Designing a nanobody against Neorickettsia thymidylate kinase

The target, thymidylate kinase from Neorickettsia: MFIVLEGIDGSGKSTQVKLLSKFLAKDGYPCVLTREPGGTSFAESLRSMILHDPIDPMARLLLIVSARVDHYNKVILPALKEGKVVVCDRFIYSTLAYQGYGDKIDLQTILDLHRLSGCLVEPDLTLLLLGSGHKKLGRDNFERMPREYLSNVCMGYEKIARMYPNIHVIKCMGVGRTSEEIVKIVQGKISEKQTSSCR

The starting nanobody, numbered sequentially and not by an antibody scheme: QVQLQESGGGLVQAGGSLRLSCAASGNTSIIDIMGWYRQAPGKEREFVAGIYESRIKYADSVKGRFTISRDNAKNTVYLQMNSLKPEDTAVYYCAAESLRSFPPYWGQGTQVTVSS

The predicted pose of the binder on its target:
Amino acid sequence: MFIVLEGIDGSGKSTQVKLLSKFLAKDGYPCVLTREPGGTSFAESLRSMILHDPIDPMARLLLIVSARVDHYNKVILPALKEGKVVVCDRFIYSTLAYQGYGDKIDLQTILDLHRLSGCLVEPDLTLLLLGSGHKKLGRDNFERMPREYLSNVCMGYEKIARMYPNIHVIKCMGVGRTSEEIVKIVQGKISEKQTSSCR
Amino acid sequence: QVQLQESGGGLVQAGGSLRLSCAASGNTSIIDIMGWYRQAPGKEREFVAGIYESRIKYADSVKGRFTISRDNAKNTVYLQMNSLKPEDTAVYYCAAESLRSFPPYWGQGTQVTVSS
Repeated sequence: MFIVLEGIDGSGKSTQVKLLSKFLAKDGYPCVLTREPGGTSFAESLRSMILHDPIDPMARLLLIVSARVDHYNKVILPALKEGKVVVCDRFIYSTLAYQGYGDKIDLQTILDLHRLSGCLVEPDLTLLLLGSGHKKLGRDNFERMPREYLSNVCMGYEKIARMYPNIHVIKCMGVGRTSEEIVKIVQGKISEKQTSSCR
Repeated sequence: QVQLQESGGGLVQAGGSLRLSCAASGNTSIIDIMGWYRQAPGKEREFVAGIYESRIKYADSVKGRFTISRDNAKNTVYLQMNSLKPEDTAVYYCAAESLRSFPPYWGQGTQVTVSS
């Protein structure tokens, strides 16, 4: 089972990744915890350049896809074939949000790059952590204005969530309540797959 | 640039069915996502169902009872509502979205009333 956590920095994502991993271990599920960009020696060597270097947006996209191909083939796919649960901190929907809506790269170009490189993979479950999802068809003006780039990424995530059925939007309700909601969704998904595996 | 016209609302008994339609006109080539939202009195507008290419998404409260479909030749989206409950009473809004721009285009809304 391939589970991805998504959201902007500061959304509490890393805390929820740890809590979910702890829950899965407690319930006896073999689990691989990983992240992107990263997860292999090669992909980790690219991470600093992807996140911090002032490079062309298309060049950054190609580095991200390169890292993802290596990570998927060496870590994610093997773990899934062994029947393990993979919990991944960011995947393709991060690239659609940041490179697509943030950097204004055409979404079909991003998807085509993933298809041609063999890593256009839909997770079984994506948990998208958003601050306030119930009214995000437009943006409220806050006392401190968010940056235009970050605003575009957040609105982009909201639109992506309407595009892909595997995405569950999680409203941040404090660490404990958010974790309970995530666990409920994951338990429901595990039950569905166990019921369906009789074929 | 895009106009949306809803139809098919009305009054129905609990357990009954209705079919909503939303016809898009104007610059329809920019529409990528179509869907339905609803707003009950005193409540916020909430997502009901959406369609993007071959992908369909439903709100949990309507799964198994409602079916969204699209006729691309007519630029029309439908919402088949079965096993209706009084809790489904709301104004239903059609929405159309472009991948490239915000905010969505909205219809005028159509009233659905489910009596017990």

All structures and outcomes here were predicted by computation, and none has been tested experimentally.

Round 1. The starting design was the first parent, and the mutation was S101I in CDR3. The binder's Ser101 had used its backbone to hydrogen bond with the target's Lys159. Predicted affinity decreased. Isoleucine only grazed Lys159, and the bond was gone. A branched side chain can restrict the backbone, so it may have kept the loop from presenting that bonding group.

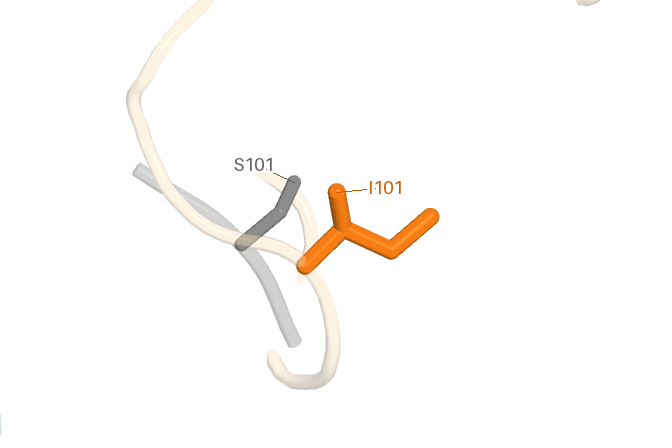
The S101I mutation, with the old side chain gray and the new one orange; target residues, blue in these close-ups, are too distant to appear here. In every panel, a dashed line is a polar contact in that particular model; the text counts only contacts that most of the models share.

Round 2. P104M replaced a CDR3 proline that had no consistent contact with the target. Computed binding went up, and this design became the parent. Met104 only brushed the target's Arg162, but other contacts shifted: the binder's Phe102 gained packing against target Asn152, while both it and binder Ile33 lost their packing on Lys159. Removing the rigid proline may have let the loop settle differently.

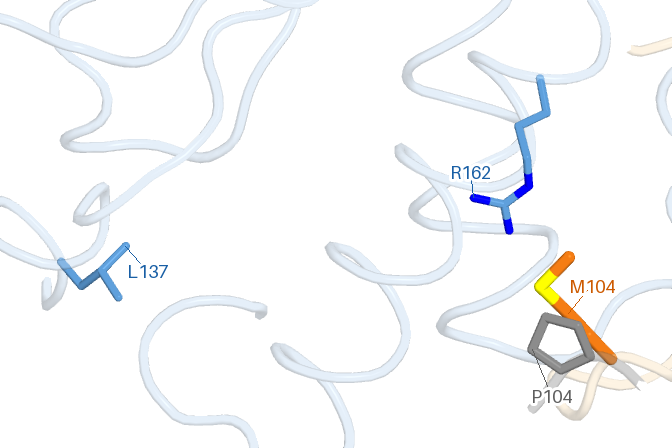
P104M, shown with the target's Leu137 and Arg162.

Round 3. F102Y added a hydroxyl to the CDR3 ring that lay against the target's Tyr101, Asn152 and Met155. Predicted affinity fell sharply. Tyr102 made a hydrogen bond to the backbone of target Ser151, but of the three packing partners it kept only Met155. Accommodating the hydroxyl may have pulled the ring out of its seat, at a cost the new bond did not repay.

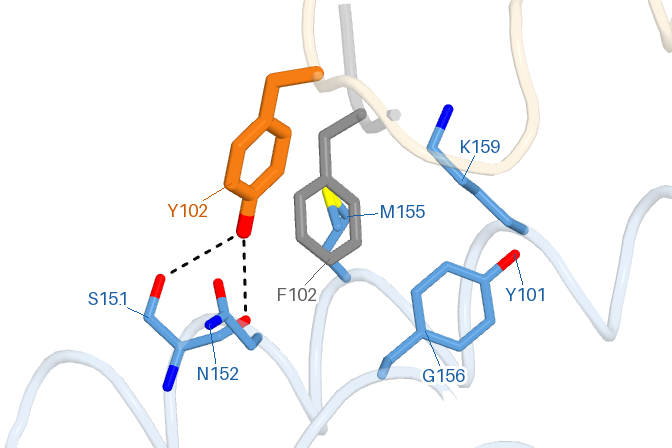
F102Y among target residues including Tyr101, Ser151, Asn152 and Met155.

Round 4. In CDR2, Y52W enlarged a binder residue that rested on the target's Met163. The predicted effect was strongly negative. Tryptophan still packed on Met163 and also reached target Tyr164, so lost contacts did not explain the result. The larger ring system may have fitted poorly despite touching more of the target.

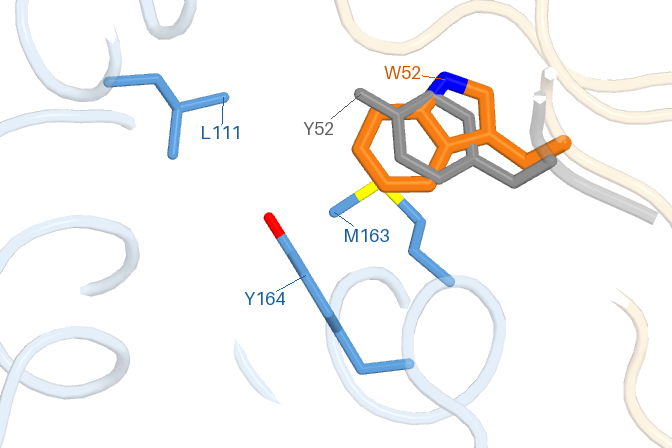
Y52W beside the target's Leu111, Met163 and Tyr164.

Round 5. L99F altered a CDR3 leucine that packed on target Met163 and hydrogen bonded through its backbone to target Tyr101. The mutation was predicted to be damaging. Phenylalanine kept both interactions and added packing on the target's Leu107 and Leu111. A greasy side chain suited these neighbours chemically, so the problem was perhaps the shape of a flat, rigid ring.

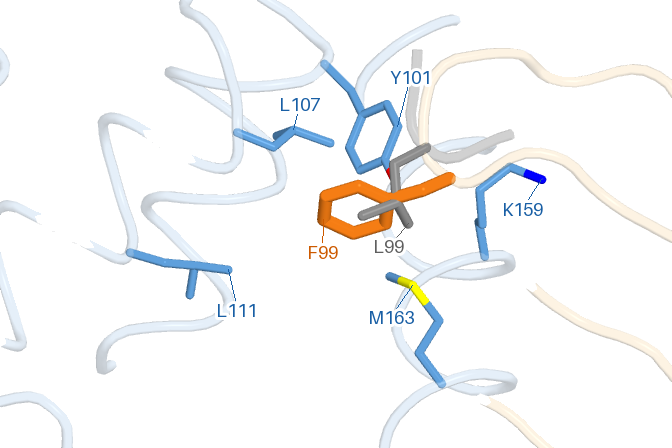
L99F with the target's Tyr101, Leu107, Leu111, Lys159 and Met163.

Round 6. F102P put proline in place of the binder ring that touched target Tyr101, Asn152 and Met155. Computed binding went down. Pro102 packed only on Met155, although the binder's Arg100 gained a hydrogen bond to the backbone of the target's Gly100. Proline was probably too small to cover the same surface, and the new bond may have softened the loss.

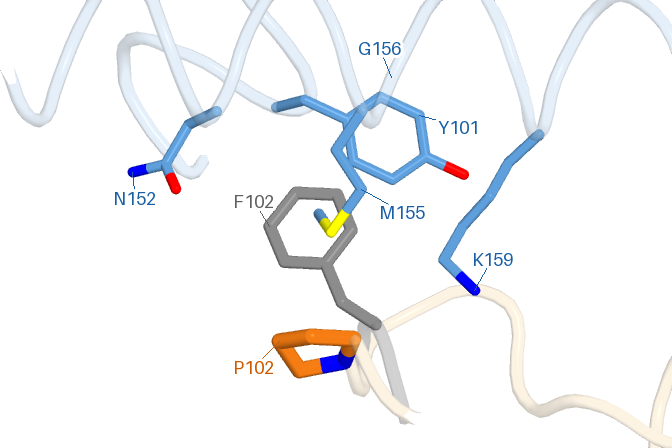
F102P near target residues including Tyr101, Asn152 and Met155.

Round 7. With Y52K, the CDR2 tyrosine lying on target Met163 became a lysine. Predicted affinity dropped steeply. The complex could not be placed with confidence, so there were no reliable new contacts to read. A flexible, charged chain was plausibly a poor substitute for a ring against methionine's nonpolar side chain.

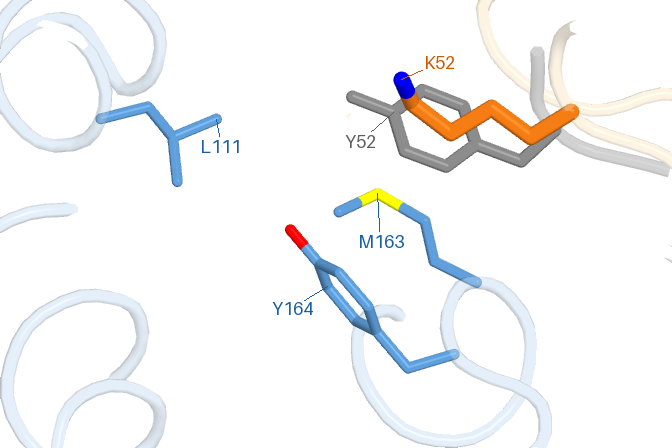
Y52K with the target's Leu111, Met163 and Tyr164.

Round 8. F102W offered a larger aromatic group to the target's Tyr101, Asn152 and Met155, the partners of the parent's Phe102. This was predicted to be very damaging, and no dependable binding arrangement emerged. Together with the tyrosine result, it suggested that the site had little room for anything beyond a plain phenyl ring.

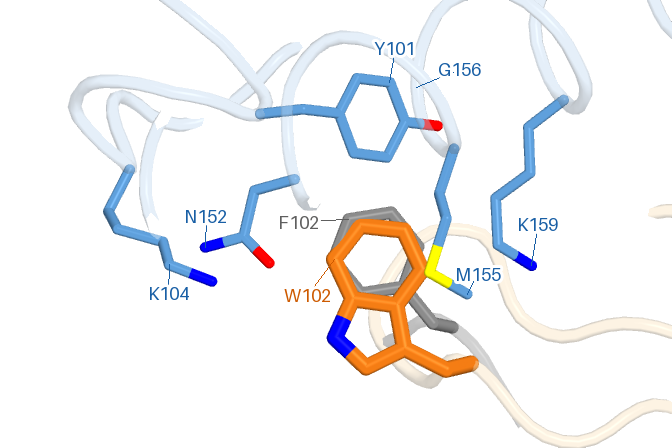
F102W amid target residues including Tyr101, Asn152, Met155 and Lys159.

Round 9. F102L exchanged the same binder ring, packed against target Tyr101, Asn152 and Met155, for an aliphatic side chain. Predicted affinity decreased greatly. Leucine nevertheless touched all three residues, and the binder's Glu97 gained packing on target Lys159. The contacts did not account for this loss, or for proline faring less badly. Phenylalanine's particular shape seemed to matter more than hydrophobicity alone.

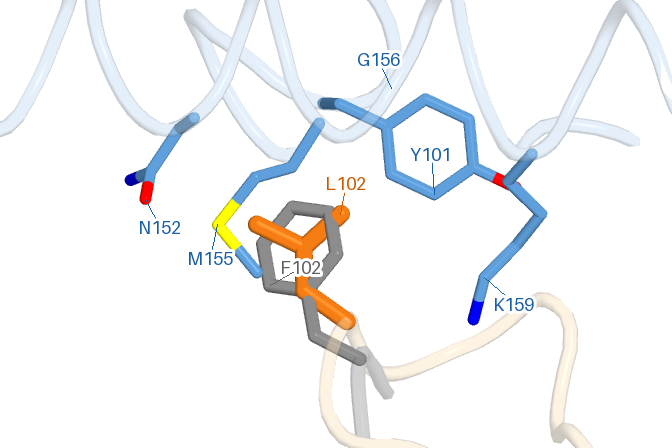
F102L with the target's Tyr101, Asn152, Met155, Gly156 and Lys159.

Round 10. I56S made a CDR2 residue small and polar where isoleucine had only skimmed the target's Pro165. The mutation was predicted to be tolerated, with no clear gain, and the parent was kept. Serine made the same glancing contact, suggesting that this side chain contributed little to the interface.

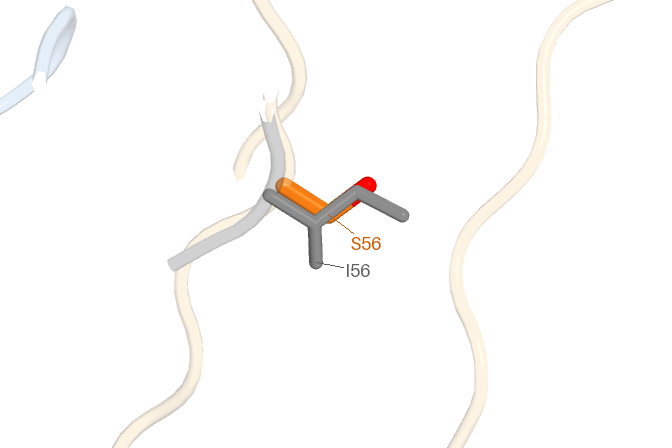
I56S, with no target residue near enough to be drawn.

Round 11. Y52H placed a smaller, more polar ring where the binder's tyrosine met target Met163. Computed binding went down a long way. Histidine still packed on Met163, so the identity of the partner gave no explanation. Its ring may have covered the methionine less well, or been more costly to remove from water.

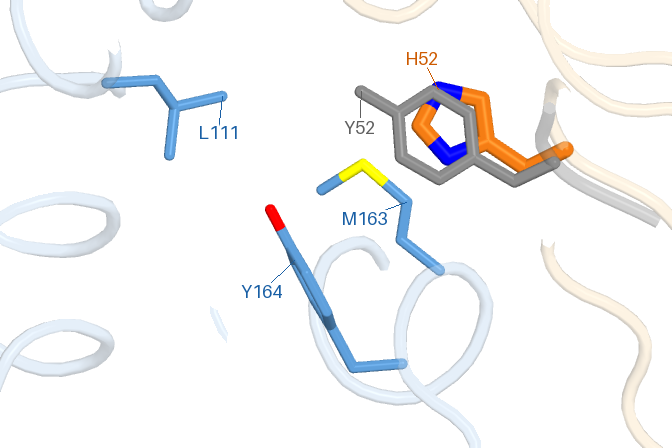
Y52H next to the target's Leu111, Met163 and Tyr164.

Round 12. Y52A trimmed the binder's Tyr52, with its contact to target Met163, down to a methyl group. The predicted effect was severely negative. The binder's placement became uncertain, probably because alanine could not fill the vacated space. Larger, smaller and charged replacements had all fared badly, pointing to a close fit for tyrosine.

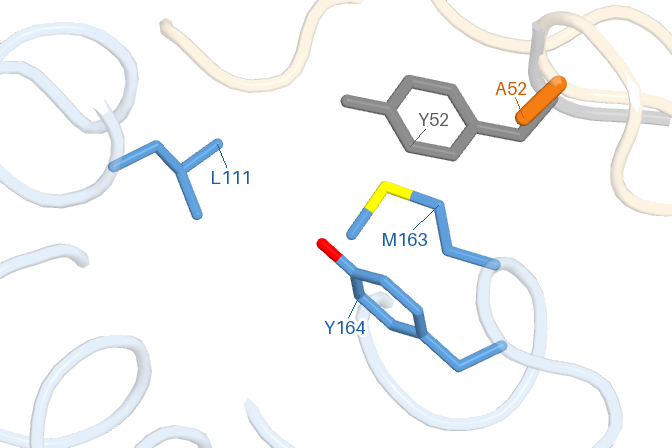
Y52A, drawn with the target's Leu111, Met163 and Tyr164.

Round 13. I56V shortened the CDR2 isoleucine at the fringe of target Pro165 by one carbon. Predicted affinity stayed about level, and the parent was unchanged. Valine, too, made only faint contact with Pro165. Similar results for polar and nonpolar replacements suggested a permissive position.

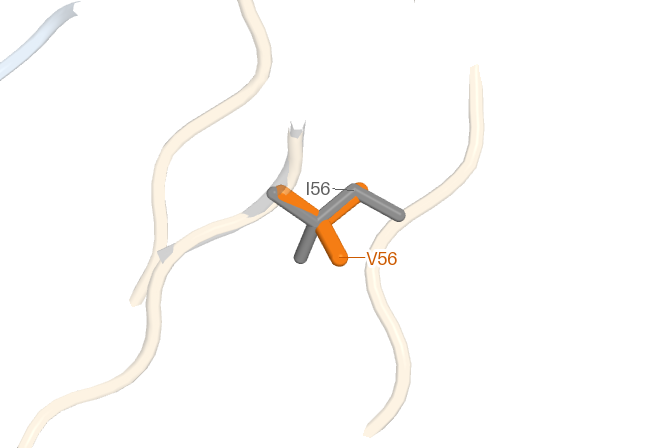
I56V, for which no target residue lies within drawing range.

Round 14. S98Y introduced a large ring at a CDR3 serine whose backbone hydrogen bonded to the target's Lys159. Predicted affinity fell heavily, and the variant had no trustworthy docked structure. Because the serine had engaged the target through its main chain, one possibility was that the bulky ring disturbed the loop shape needed for that bond.

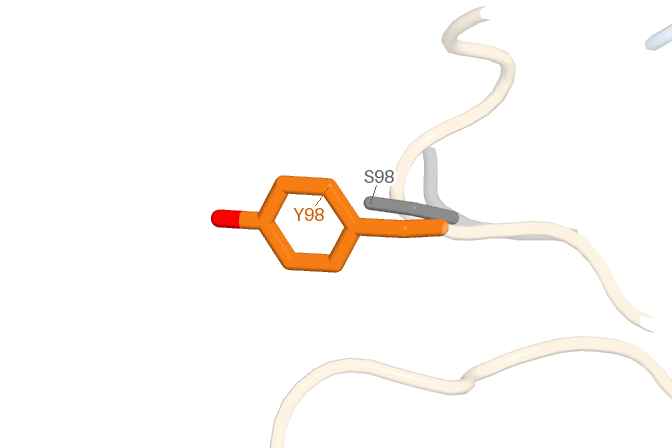
S98Y overlaid on the parent's pose, with no target residue close enough to show.

Round 15. R100N changed a CDR3 arginine that had made only marginal contact with the target's Asp106. Predicted affinity rose substantially, and the variant became the new parent. Asn100 packed against Asp106 and hydrogen bonded both to it and to the backbone of target Leu107. Elsewhere, the binder's framework joined in, with Tyr37 hydrogen bonding to target Arg162 and Phe47 packing on it. Binder Glu97 lost its packing on Arg162, while binder Tyr52 gained contact with target Tyr164. Arginine might have looked the natural partner for aspartate, but the short amide apparently had better geometry and may have helped reseat the whole nanobody.

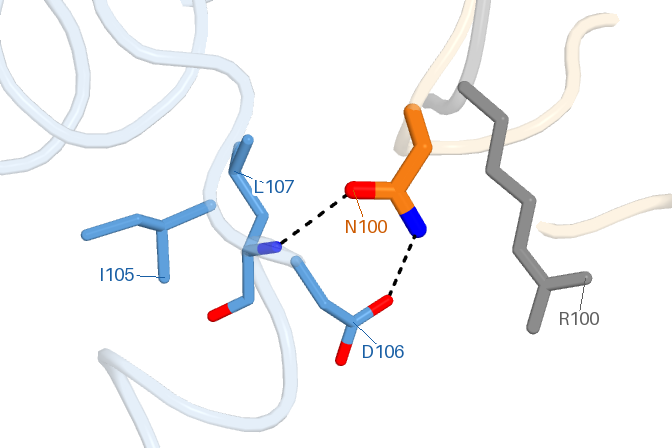
R100N alongside the target's Ile105, Asp106 and Leu107.

Round 16. S98L was made in the new parent, where the backbone of binder Ser98 still bonded to target Lys159. The mutation was predicted to be highly damaging. As with tyrosine, the model found no convincing pose. This part of the loop appeared to accommodate bulky, largely nonpolar side chains poorly.

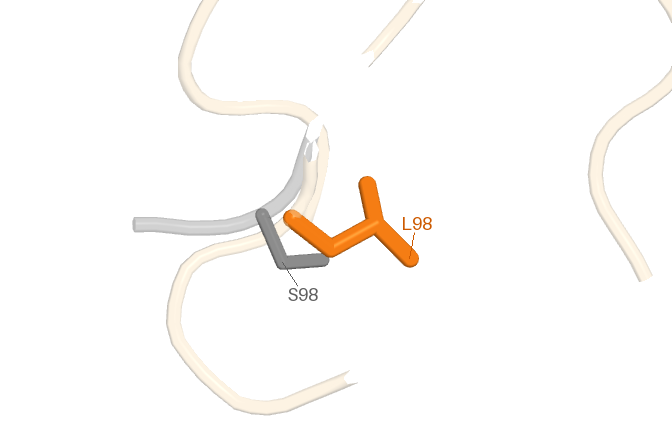
S98L superimposed on the parent's pose, with no target residue near enough to appear.

Round 17. S98N put an amide on that same binder position, whose main chain bonded to target Lys159. Predicted affinity increased, and the mutation was kept. Asn98 preserved the backbone bond without adding a target contact, so the contacts left the gain unexplained. Asparagine is close to leucine in size, which hinted that polarity or backbone preference, more than size alone, helped support the loop.

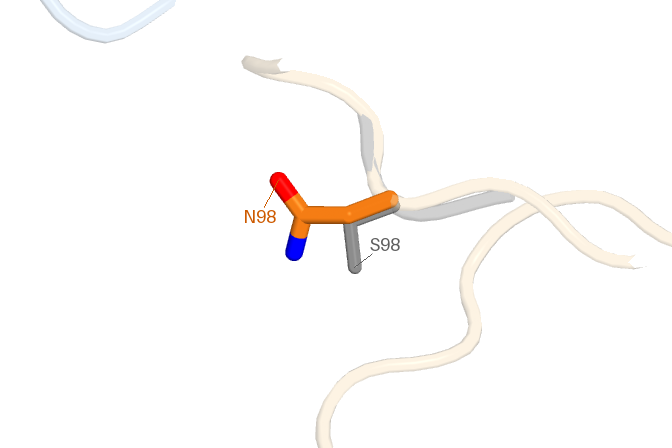
S98N, with no target residue close enough to be included.

The best design came from round 17 and carried P104M, R100N and S98N. It had a confidently modelled interface and far higher predicted affinity than the starting nanobody.

Its sequence: QVQLQESGGGLVQAGGSLRLSCAASGNTSIIDIMGWYRQAPGKEREFVAGIYESRIKYADSVKGRFTISRDNAKNTVYLQMNSLKPEDTAVYYCAAENLNSFPMYWGQGTQVTVSS

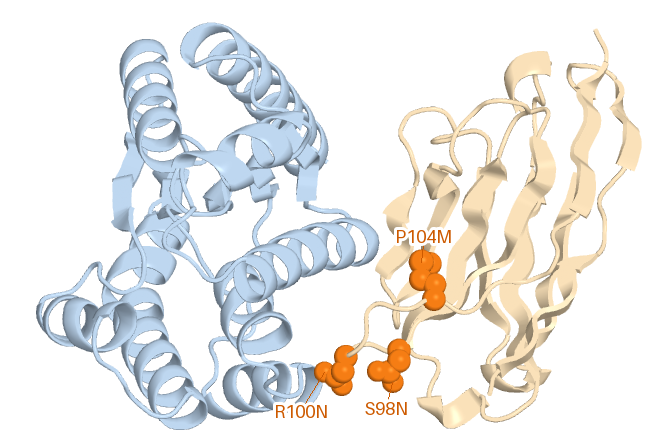
The final complex, with the target pale blue, the binder pale orange and the side chains that differ from the start as orange spheres.

Against this target, the predictions favor closely fitted packing around two helical methionines. The target's Met163 was covered by the binder's Ile33, Tyr52 and Leu99, while Met155 and nearby Tyr101, Asn152 and Gly156 met the binder's Phe102. Tyrosine at binder position 52, leucine at 99 and phenylalanine at 102 each outperformed every replacement tried.

Around that packing, the predictions favor well-placed polar groups. Asparagine at binder position 100 suited the target's Asp106 and Leu107 backbone. A small polar side chain suited positions 98 (asparagine best) and 101 (serine), whose backbones bonded to target Lys159, and methionine was preferred to proline at 104. The final model also had salt bridges from binder Glu97 to target Lys159 and Arg162, and from binder Arg55 to target Glu122. Binder Lys57 bonded to the target backbone at Ala161, Tyr164 and Ile167, and binder Tyr37 and Phe47 engaged Arg162, though none of these binder residues was tested by mutation.

Binder position 56 appeared to offer little either way. The predictions argue against bulky hydrophobic residues at 98 and 101, against larger side chains at 52, 99 and 102, and against smaller ones at 52 and 102, even when a replacement keeps the old contacts or adds new ones.